Student: The target is the Toll/interleukin-1 receptor domain-containing protein from an Anaerolineae bacterium.

Target sequence: MRIYLSYARADKPFVIEIADRMDVHEVWYDHRLYTGQIWWGDILKRLDWCEKFMFCLSEASINSDYCLKEWAVAQRLGKPTVPVLIAPNITIPDSLKYLEYIDFSQGMSVKELKRLLYALNE

Starting binder: QSRRREAARDLSREVFRPLFRVIRDVINNNPNLSRPARNELIDRVVAGILEIFSSNYRAVIDELQ

Modelled complex:
Amino acid sequence: MRIYLSYARADKPFVIEIADRMDVHEVWYDHRLYTGQIWWGDILKRLDWCEKFMFCLSEASINSDYCLKEWAVAQRLGKPTVPVLIAPNITIPDSLKYLEYIDFSQGMSVKELKRLLYALNE
Amino acid sequence: QSRRREAARDLSREVFRPLFRVIRDVINNNPNLSRPARNELIDRVVAGILEIFSSNYRAVIDELQ
């Protein structure tokens, strides 16, 4: 399955670990995030390429204009959102409250892992 | 401690990677399942894999964390 991982720069260590565990899937994330120039041509190609848009939710990502723009484009392209809460104690914006997110803020429990597997195989 | 954390991280990968692969393969081999039936199949595979690994890996994982 082709998966686009959307994340804030502060959360890159988590993104590397989850992408490594999911390497049977074709997982892509932009290594160049926040280098001062964003290559939107390449980003748009990968958003169109993906079958799932995985949104790694943290205080940083939900307040990132870049992450919110990626998500808006993914929605316009009709890409299903797989929201994953990766940090504790965040205030979910009203625009995201309709999502039933997978909660990894306290670690990857078996219950939450099954919910991720359900979402990825829909 | 650093070696133990690295070994635990490696063991976590060795459990989770096969889990994701087996689930994908099982779902691909059963393409006509309804959503509830597919989720039930996922539940059974997860339970089976964790049972197999719990006897061989859980004690090691817990000891290394």
């Amino acid at each position: 399955m082709r998966i686009y991982l959307s994340y804030a720069r502060a959360d890159k260590p988590f993104v590397i670990e989850i992408a490594d565990r999911m390497d049977v899937h074709e997982v892509w994330y932009d290594h160049r995030l926040y280098t001062g120039q964003i290559w939107w041509g390449d980003i748009l190609k990968r958003l169109d390429w993906c079958e799932k848009f995985m949104f790694c939710l943290s205080e940083a990502s939900i307040n990132s204009d870049y992450c919110l723009k990626e998500w808006a484009v993914a929605q316009r392209l009709g890409k299903p959102t797989v929201p994953v809460l990766i940090a504790p104690n965040i205030t979910i914006p009203d625009s995201l409250k309709y999502l039933e997110y997978i909660d990894f803020s306290q670690g990857m429990s078996v219950k939450e892992l099954k919910r991720l597997l359900y979402a990825l195989n829909e | 401690q650093s070696r133990r954390r690295e070994a635990a991280r490696d063991l976590s990968r060795e459990v989770f990677r096969p889990l994701f692969r087996v689930i994908r393969d099982v779902i691909n081999n059963n393409p006509n399942l309804s959503r509830p039936a597919r989720n039930e199949l996922i539940d059974r595979v997860v339970a089976g894999i964790l049972e197999i690994f719990s006897s061989n890996y859980r004690a090691v994982i817990d000891e290394l964390q």

Every structure and every effect on binding discussed here comes from computation, not from experiment.

What happens when binder Asn39, which rests against target Tyr118 from helix 2, goes to Arg?

Tutor: The mutant comes out behind in the prediction, so the starting design remains the template. It has no reliable placement on the target, which leaves the cause unclear.

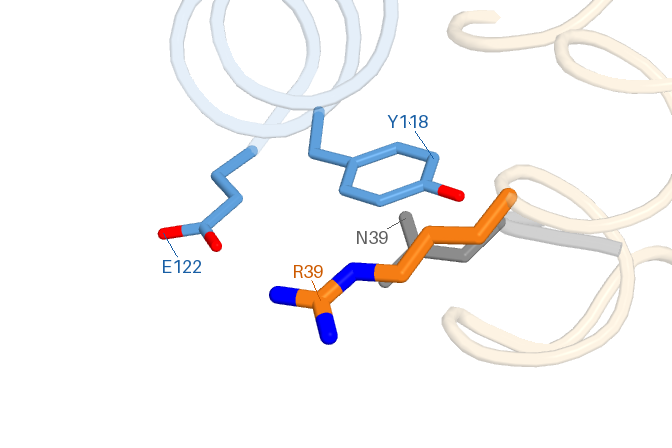
Asn39 to Arg, overlaid on the earlier pose near target Tyr118 and Glu122, with the old side chain gray, the new one orange and target residues blue. Each close-up shows one of several predicted models, with close polar atoms joined by dashes; a bond that most other predictions lack is treated as absent in the text.

Student: What about Phe16 to Met with Arg17 to Lys, in helix 1?

Tutor: Phe16 lies against target Arg21 and Leu113. Arg17 forms salt bridges with target Asp20 and Asp23, hydrogen-bonds to the Asp20 backbone and touches target Arg21. The pair is a predicted gain and becomes the template. Met16 keeps the old contacts and adds target Met108, while Lys17 retains the salt bridges without the hydrogen bond. Flexible methionine may fit this greasy patch better, but neither edit can be credited alone.

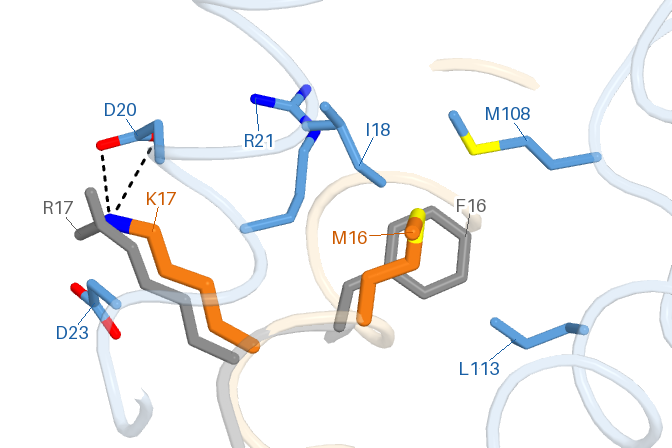
Phe16 to Met and Arg17 to Lys, with target Asp20, Arg21, Asp23, Met108 and Leu113.

Student: And Lys17 to Leu with Asn39 to Arg?

Tutor: Lys17 pairs with those target aspartates, and Asn39 meets target Tyr118. The calculation strongly disfavors this mutant and gives no dependable pose. Leucine cannot form salt bridges, a plausible cost, though Arg39 is already unfavorable alone.

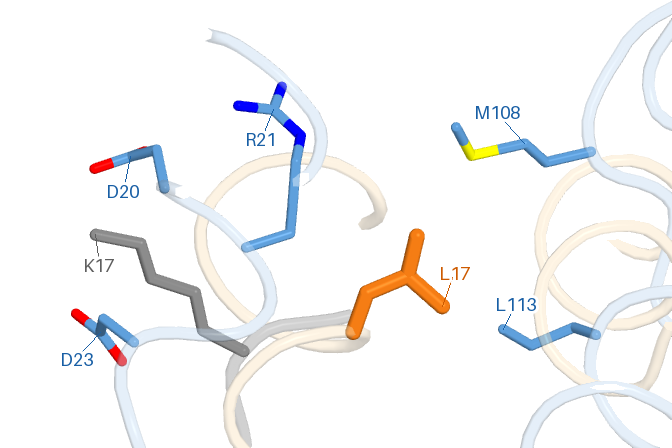
Lys17 to Leu, overlaid on the earlier pose near target Asp20, Arg21 and Asp23.

Student: Binder Arg24, in helix 1, touches target Val24 and hydrogen-bonds to its backbone. How does Arg24 to Lys fare?

Tutor: It is far inferior by the score, with an uncertain pose. Keeping the charge is not enough. Perhaps lysine's slender tip covers this spot less well than a flat group does.

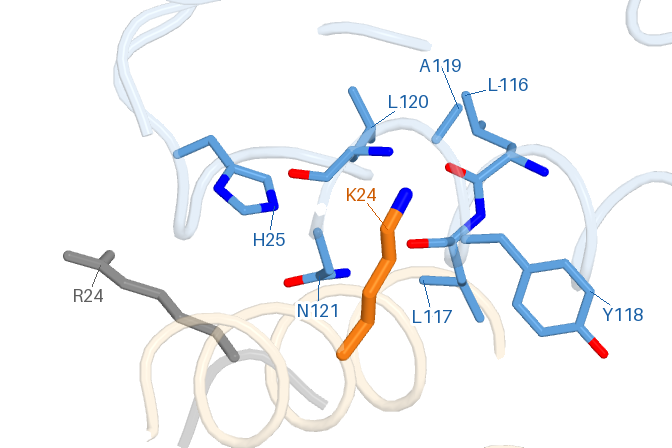
Arg24 to Lys, overlaid on the earlier pose near target His25, Leu120 and Asn121.

Student: Suppose we combine Phe20 to Leu and Ile23 to Leu.

Tutor: In helix 1, Phe20 nestles among target Met22, Leu113, Leu116 and Leu117, and Ile23 also meets Leu117. The result is a large predicted loss, without a trustworthy pose. Both replacements are hydrophobic, so size and shape probably matter, although the edits cannot be separated.

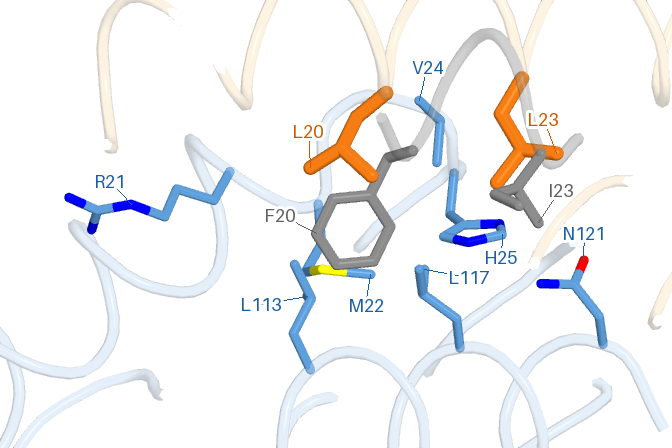
Phe20 to Leu and Ile23 to Leu, with target Met22, Leu113 and Leu117.

Student: What about Ile23 to Trp with Arg35 to Tyr?

Tutor: Ile23 contacts target Leu117, and Arg35 in helix 2 forms a salt bridge with target Glu122. This mutant falls far behind in the prediction, and its position is unresolved. Tryptophan may be too bulky, and tyrosine gives up the charge pairing. Either could be responsible.

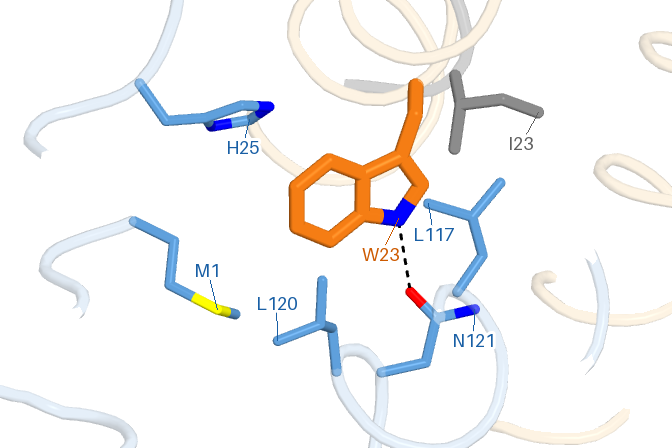
Ile23 to Trp, with target Leu117, Leu120 and Asn121.

Student: And Phe20 to Ser with Arg38 to Trp?

Tutor: Phe20 fills the target's hydrophobic patch, while Arg38 in helix 2 lies against target Asn121 and Glu122, hydrogen-bonding to the Asn121 backbone. The edits are predicted to diminish binding greatly, and no convincing pose emerges. Small, polar serine would leave the patch uncovered, and tryptophan is unlikely to reproduce arginine's polar contacts.

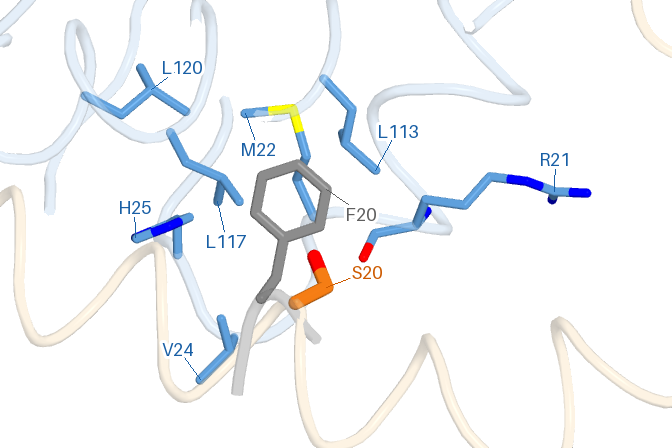
Phe20 to Ser, overlaid on the earlier pose near target Met22, Leu113 and Leu117.

Student: How does Ile23 to Leu do with Arg38 to Phe?

Tutor: Ile23 sits on target Leu117, and Arg38 reaches target Asn121 and Glu122. The pair is heavily disfavored by the calculation, with no reliable placement. Phenylalanine's ring cannot donate that hydrogen bond, but Leu23 also appears in an earlier unfavorable pair and may share the blame.

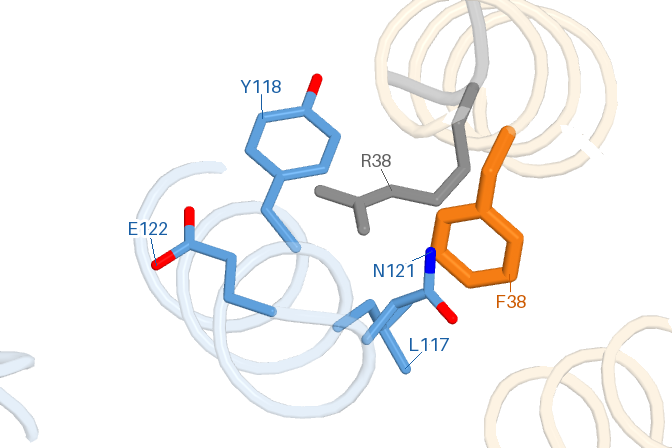
Arg38 to Phe, with target Tyr118, Asn121 and Glu122.

Student: Binder Ile42, in helix 2, presses against target Leu117 and Tyr118. What does Ile42 to Arg do?

Tutor: It brings a steep predicted loss. The pose is uncertain, but a long, charged side chain probably suits this nonpolar contact poorly.

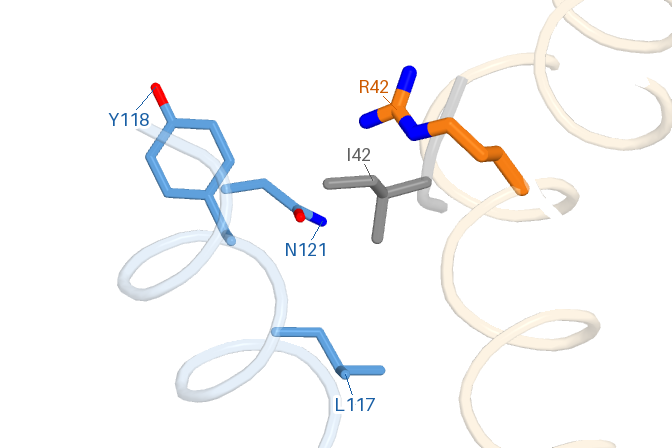
Ile42 to Arg, with target Leu117, Tyr118 and Asn121.

Student: And Ile27 to Tyr, where helix 1 touches target Asn121?

Tutor: By the score, the mutant is much inferior. The ring may not fit, though with no dependable pose that is a guess.

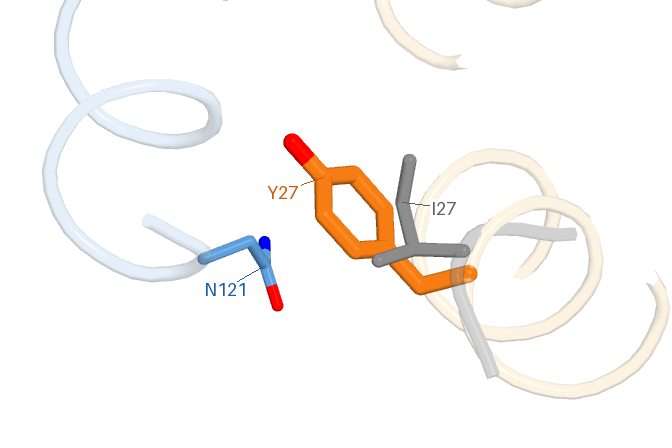
Ile27 to Tyr, with target Asn121.

Student: In the template, Leu19 of helix 1 contacts target Leu113 and Leu117. What about Leu19 to Ile?

Tutor: That is predicted to boost binding greatly, and it becomes the template, retaining Met16 and Lys17. Ile19 keeps only the Leu113 contact, but the binder's loop before helix 1 now engages. Its Asp10 and Leu11 hydrogen-bond to the backbone of target Met108, and Leu11 settles against target Val110. Branching closer to the backbone may alter the packing enough to let that loop dock.

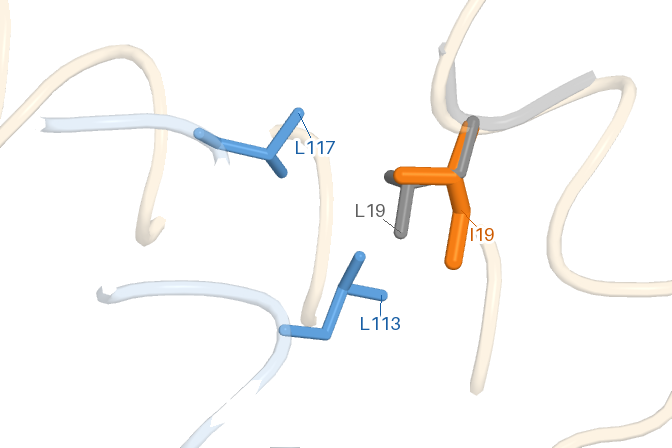
Leu19 to Ile, with target Leu113 and Leu117.

Student: What does Phe20 to Ala do?

Tutor: Here Phe20 touches target Arg21, Met22, Leu113, Leu116 and Leu117. The mutant comes out far behind in the prediction. Alanine only grazes target Arg21, Leu113 and Leu117, and the binder shifts. Its Ile23 reaches target Leu113 and Lys114, and its Arg21 pairs with target Asp23, but the loop's new contacts vanish. This lone edit suggests that the ring anchors the pose, consistent with the leucine and serine mutants.

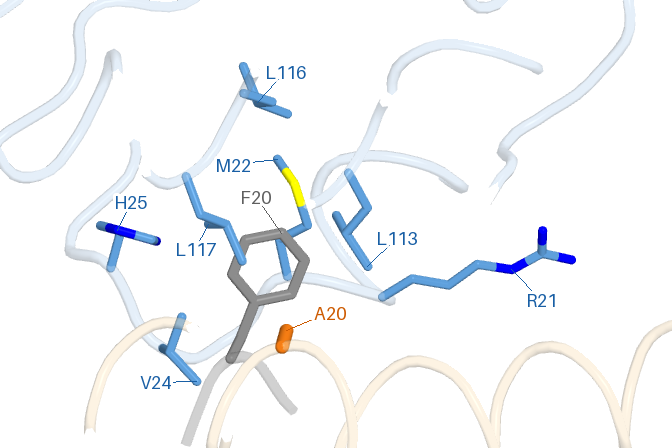
Phe20 to Ala, with target Arg21, Met22, Leu113, Leu116 and Leu117.

Student: And Arg9 to Tyr with Asn39 to Arg?

Tutor: Arg9, in the binder's loop, brushes target Met108 and Ser109, while Asn39 rests on target Tyr118. The calculation disfavors the pair. Tyr9 hardly reaches Met108. Arg39 keeps the Tyr118 contact and forms a salt bridge with target Glu122, but binder Arg38 loses its own. The arginines may compete for that partner, so the new bridge need not add anything.

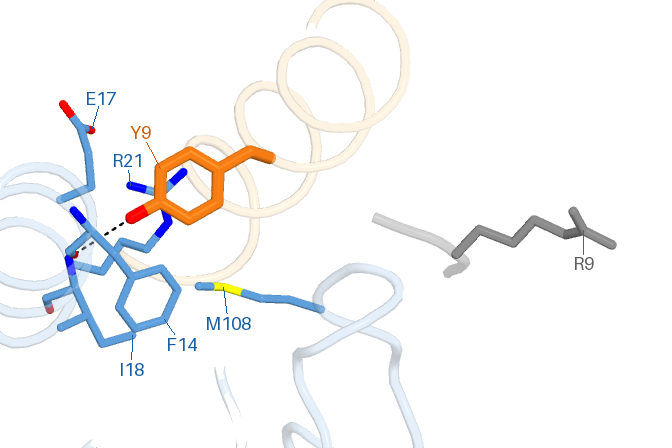
Arg9 to Tyr, with the old binder overlaid on the new pose near target Arg21 and Met108.

Student: What about Arg9 to Tyr with Ser12 to Leu, in the same loop?

Tutor: Arg9 skims target Met108 and Ser109, and Ser12 scarcely meets target Arg21. This is a large predicted loss. Tyr9 hydrogen-bonds to the backbone of target Gln106 and touches Gly107, while Leu12 lies on Met108 and Ser109. However, binder Asp10 and Leu11 lose their hold on target Met108 and Val110. The new contacts seem to displace more valuable ones.

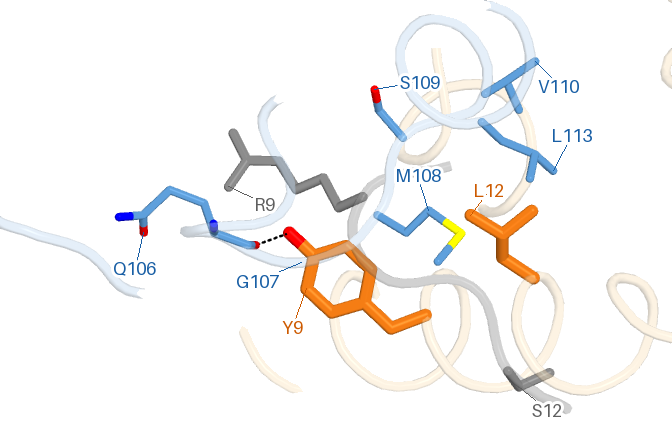
Arg9 to Tyr and Ser12 to Leu, with the old binder overlaid on the new pose near target Gln106, Gly107, Met108 and Ser109.

Student: And Arg3 to Ala with Leu50 to Asp?

Tutor: Arg3, in the loop, has no lasting target contact, whereas Leu50 in helix 2 covers target Val110. The mutant is far inferior by the score and lacks a credible pose. Putting a charge against valine is the likelier cause, though it is not isolated.

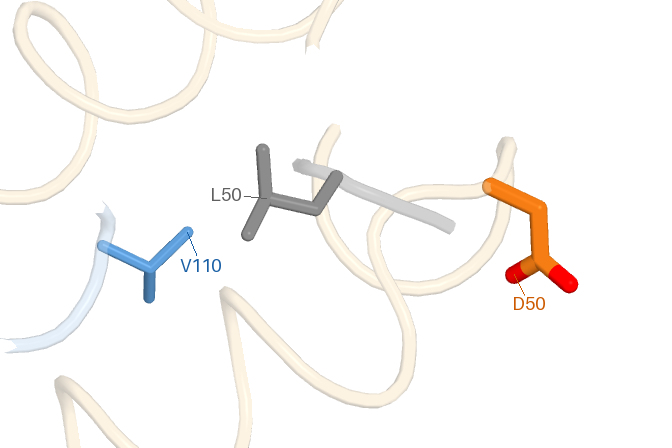
Leu50 to Asp, overlaid on the earlier pose near target Val110.

Student: How about Ser2 to Arg with Arg24 to His?

Tutor: Ser2, in the loop, makes no persistent contact. Arg24 touches target Val24 and His25 and hydrogen-bonds to the Val24 backbone. The prediction is essentially unchanged, so the template stays. Arg2 remains unengaged, His24 keeps the packing without the hydrogen bond, and binder Arg21 gains a salt bridge with target Asp23. That hydrogen bond looks dispensable here. Histidine's flat ring may preserve packing that lysine cannot.

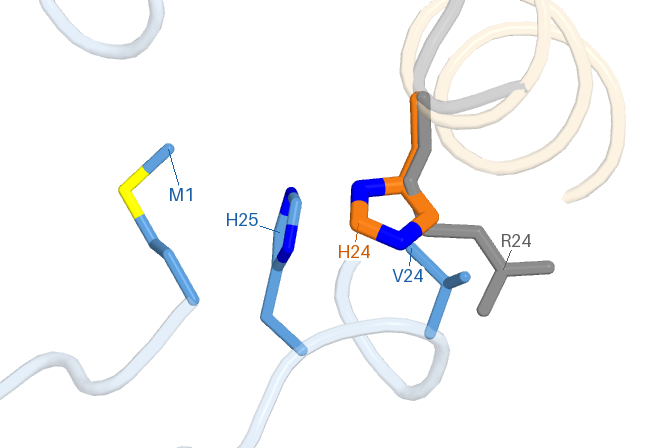
Arg24 to His, with target Val24 and His25.

Student: Which design is best overall?

Tutor: The one carrying Phe16 to Met, Arg17 to Lys and Leu19 to Ile. It comes out far ahead of the start in the prediction, with a confidently modelled interface.

Final binder: QSRRREAARDLSREVMKPIFRVIRDVINNNPNLSRPARNELIDRVVAGILEIFSSNYRAVIDELQ

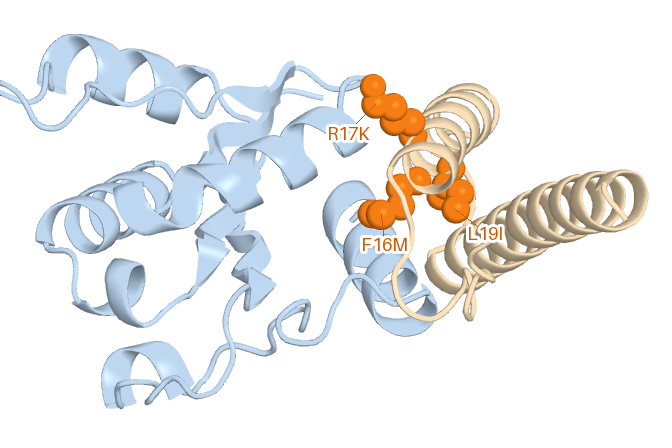
The final complex, with the target pale blue, the binder pale orange and side chains that differ from the start as orange spheres.

Student: What does this target want from a binder?

Tutor: The predictions favor a closely fitted hydrophobic core. That means binder Phe20 over target Met22, Leu113, Leu116 and Leu117, with Met16 and Ile19 at Leu113, and Ile23 and Ile42 at Leu117. They also favor Ile27 beside target Asn121, Leu50 against target Val110, and a loop whose Asp10 and Leu11 can bond to the backbone of target Met108.

Around that core, they favor positive side chains facing the target's acids: Lys17 at Asp20 and Asp23, and Arg35 and Arg38 at Glu122, although that evidence comes from paired edits. Binder position 24 appears to accept arginine or histidine, but not lysine.

The predictions argue against shrinking Phe20, putting charges at 42 or 50, and adding bulky rings at 23 or 27, arginine at 39, or loop contacts that displace Asp10 and Leu11.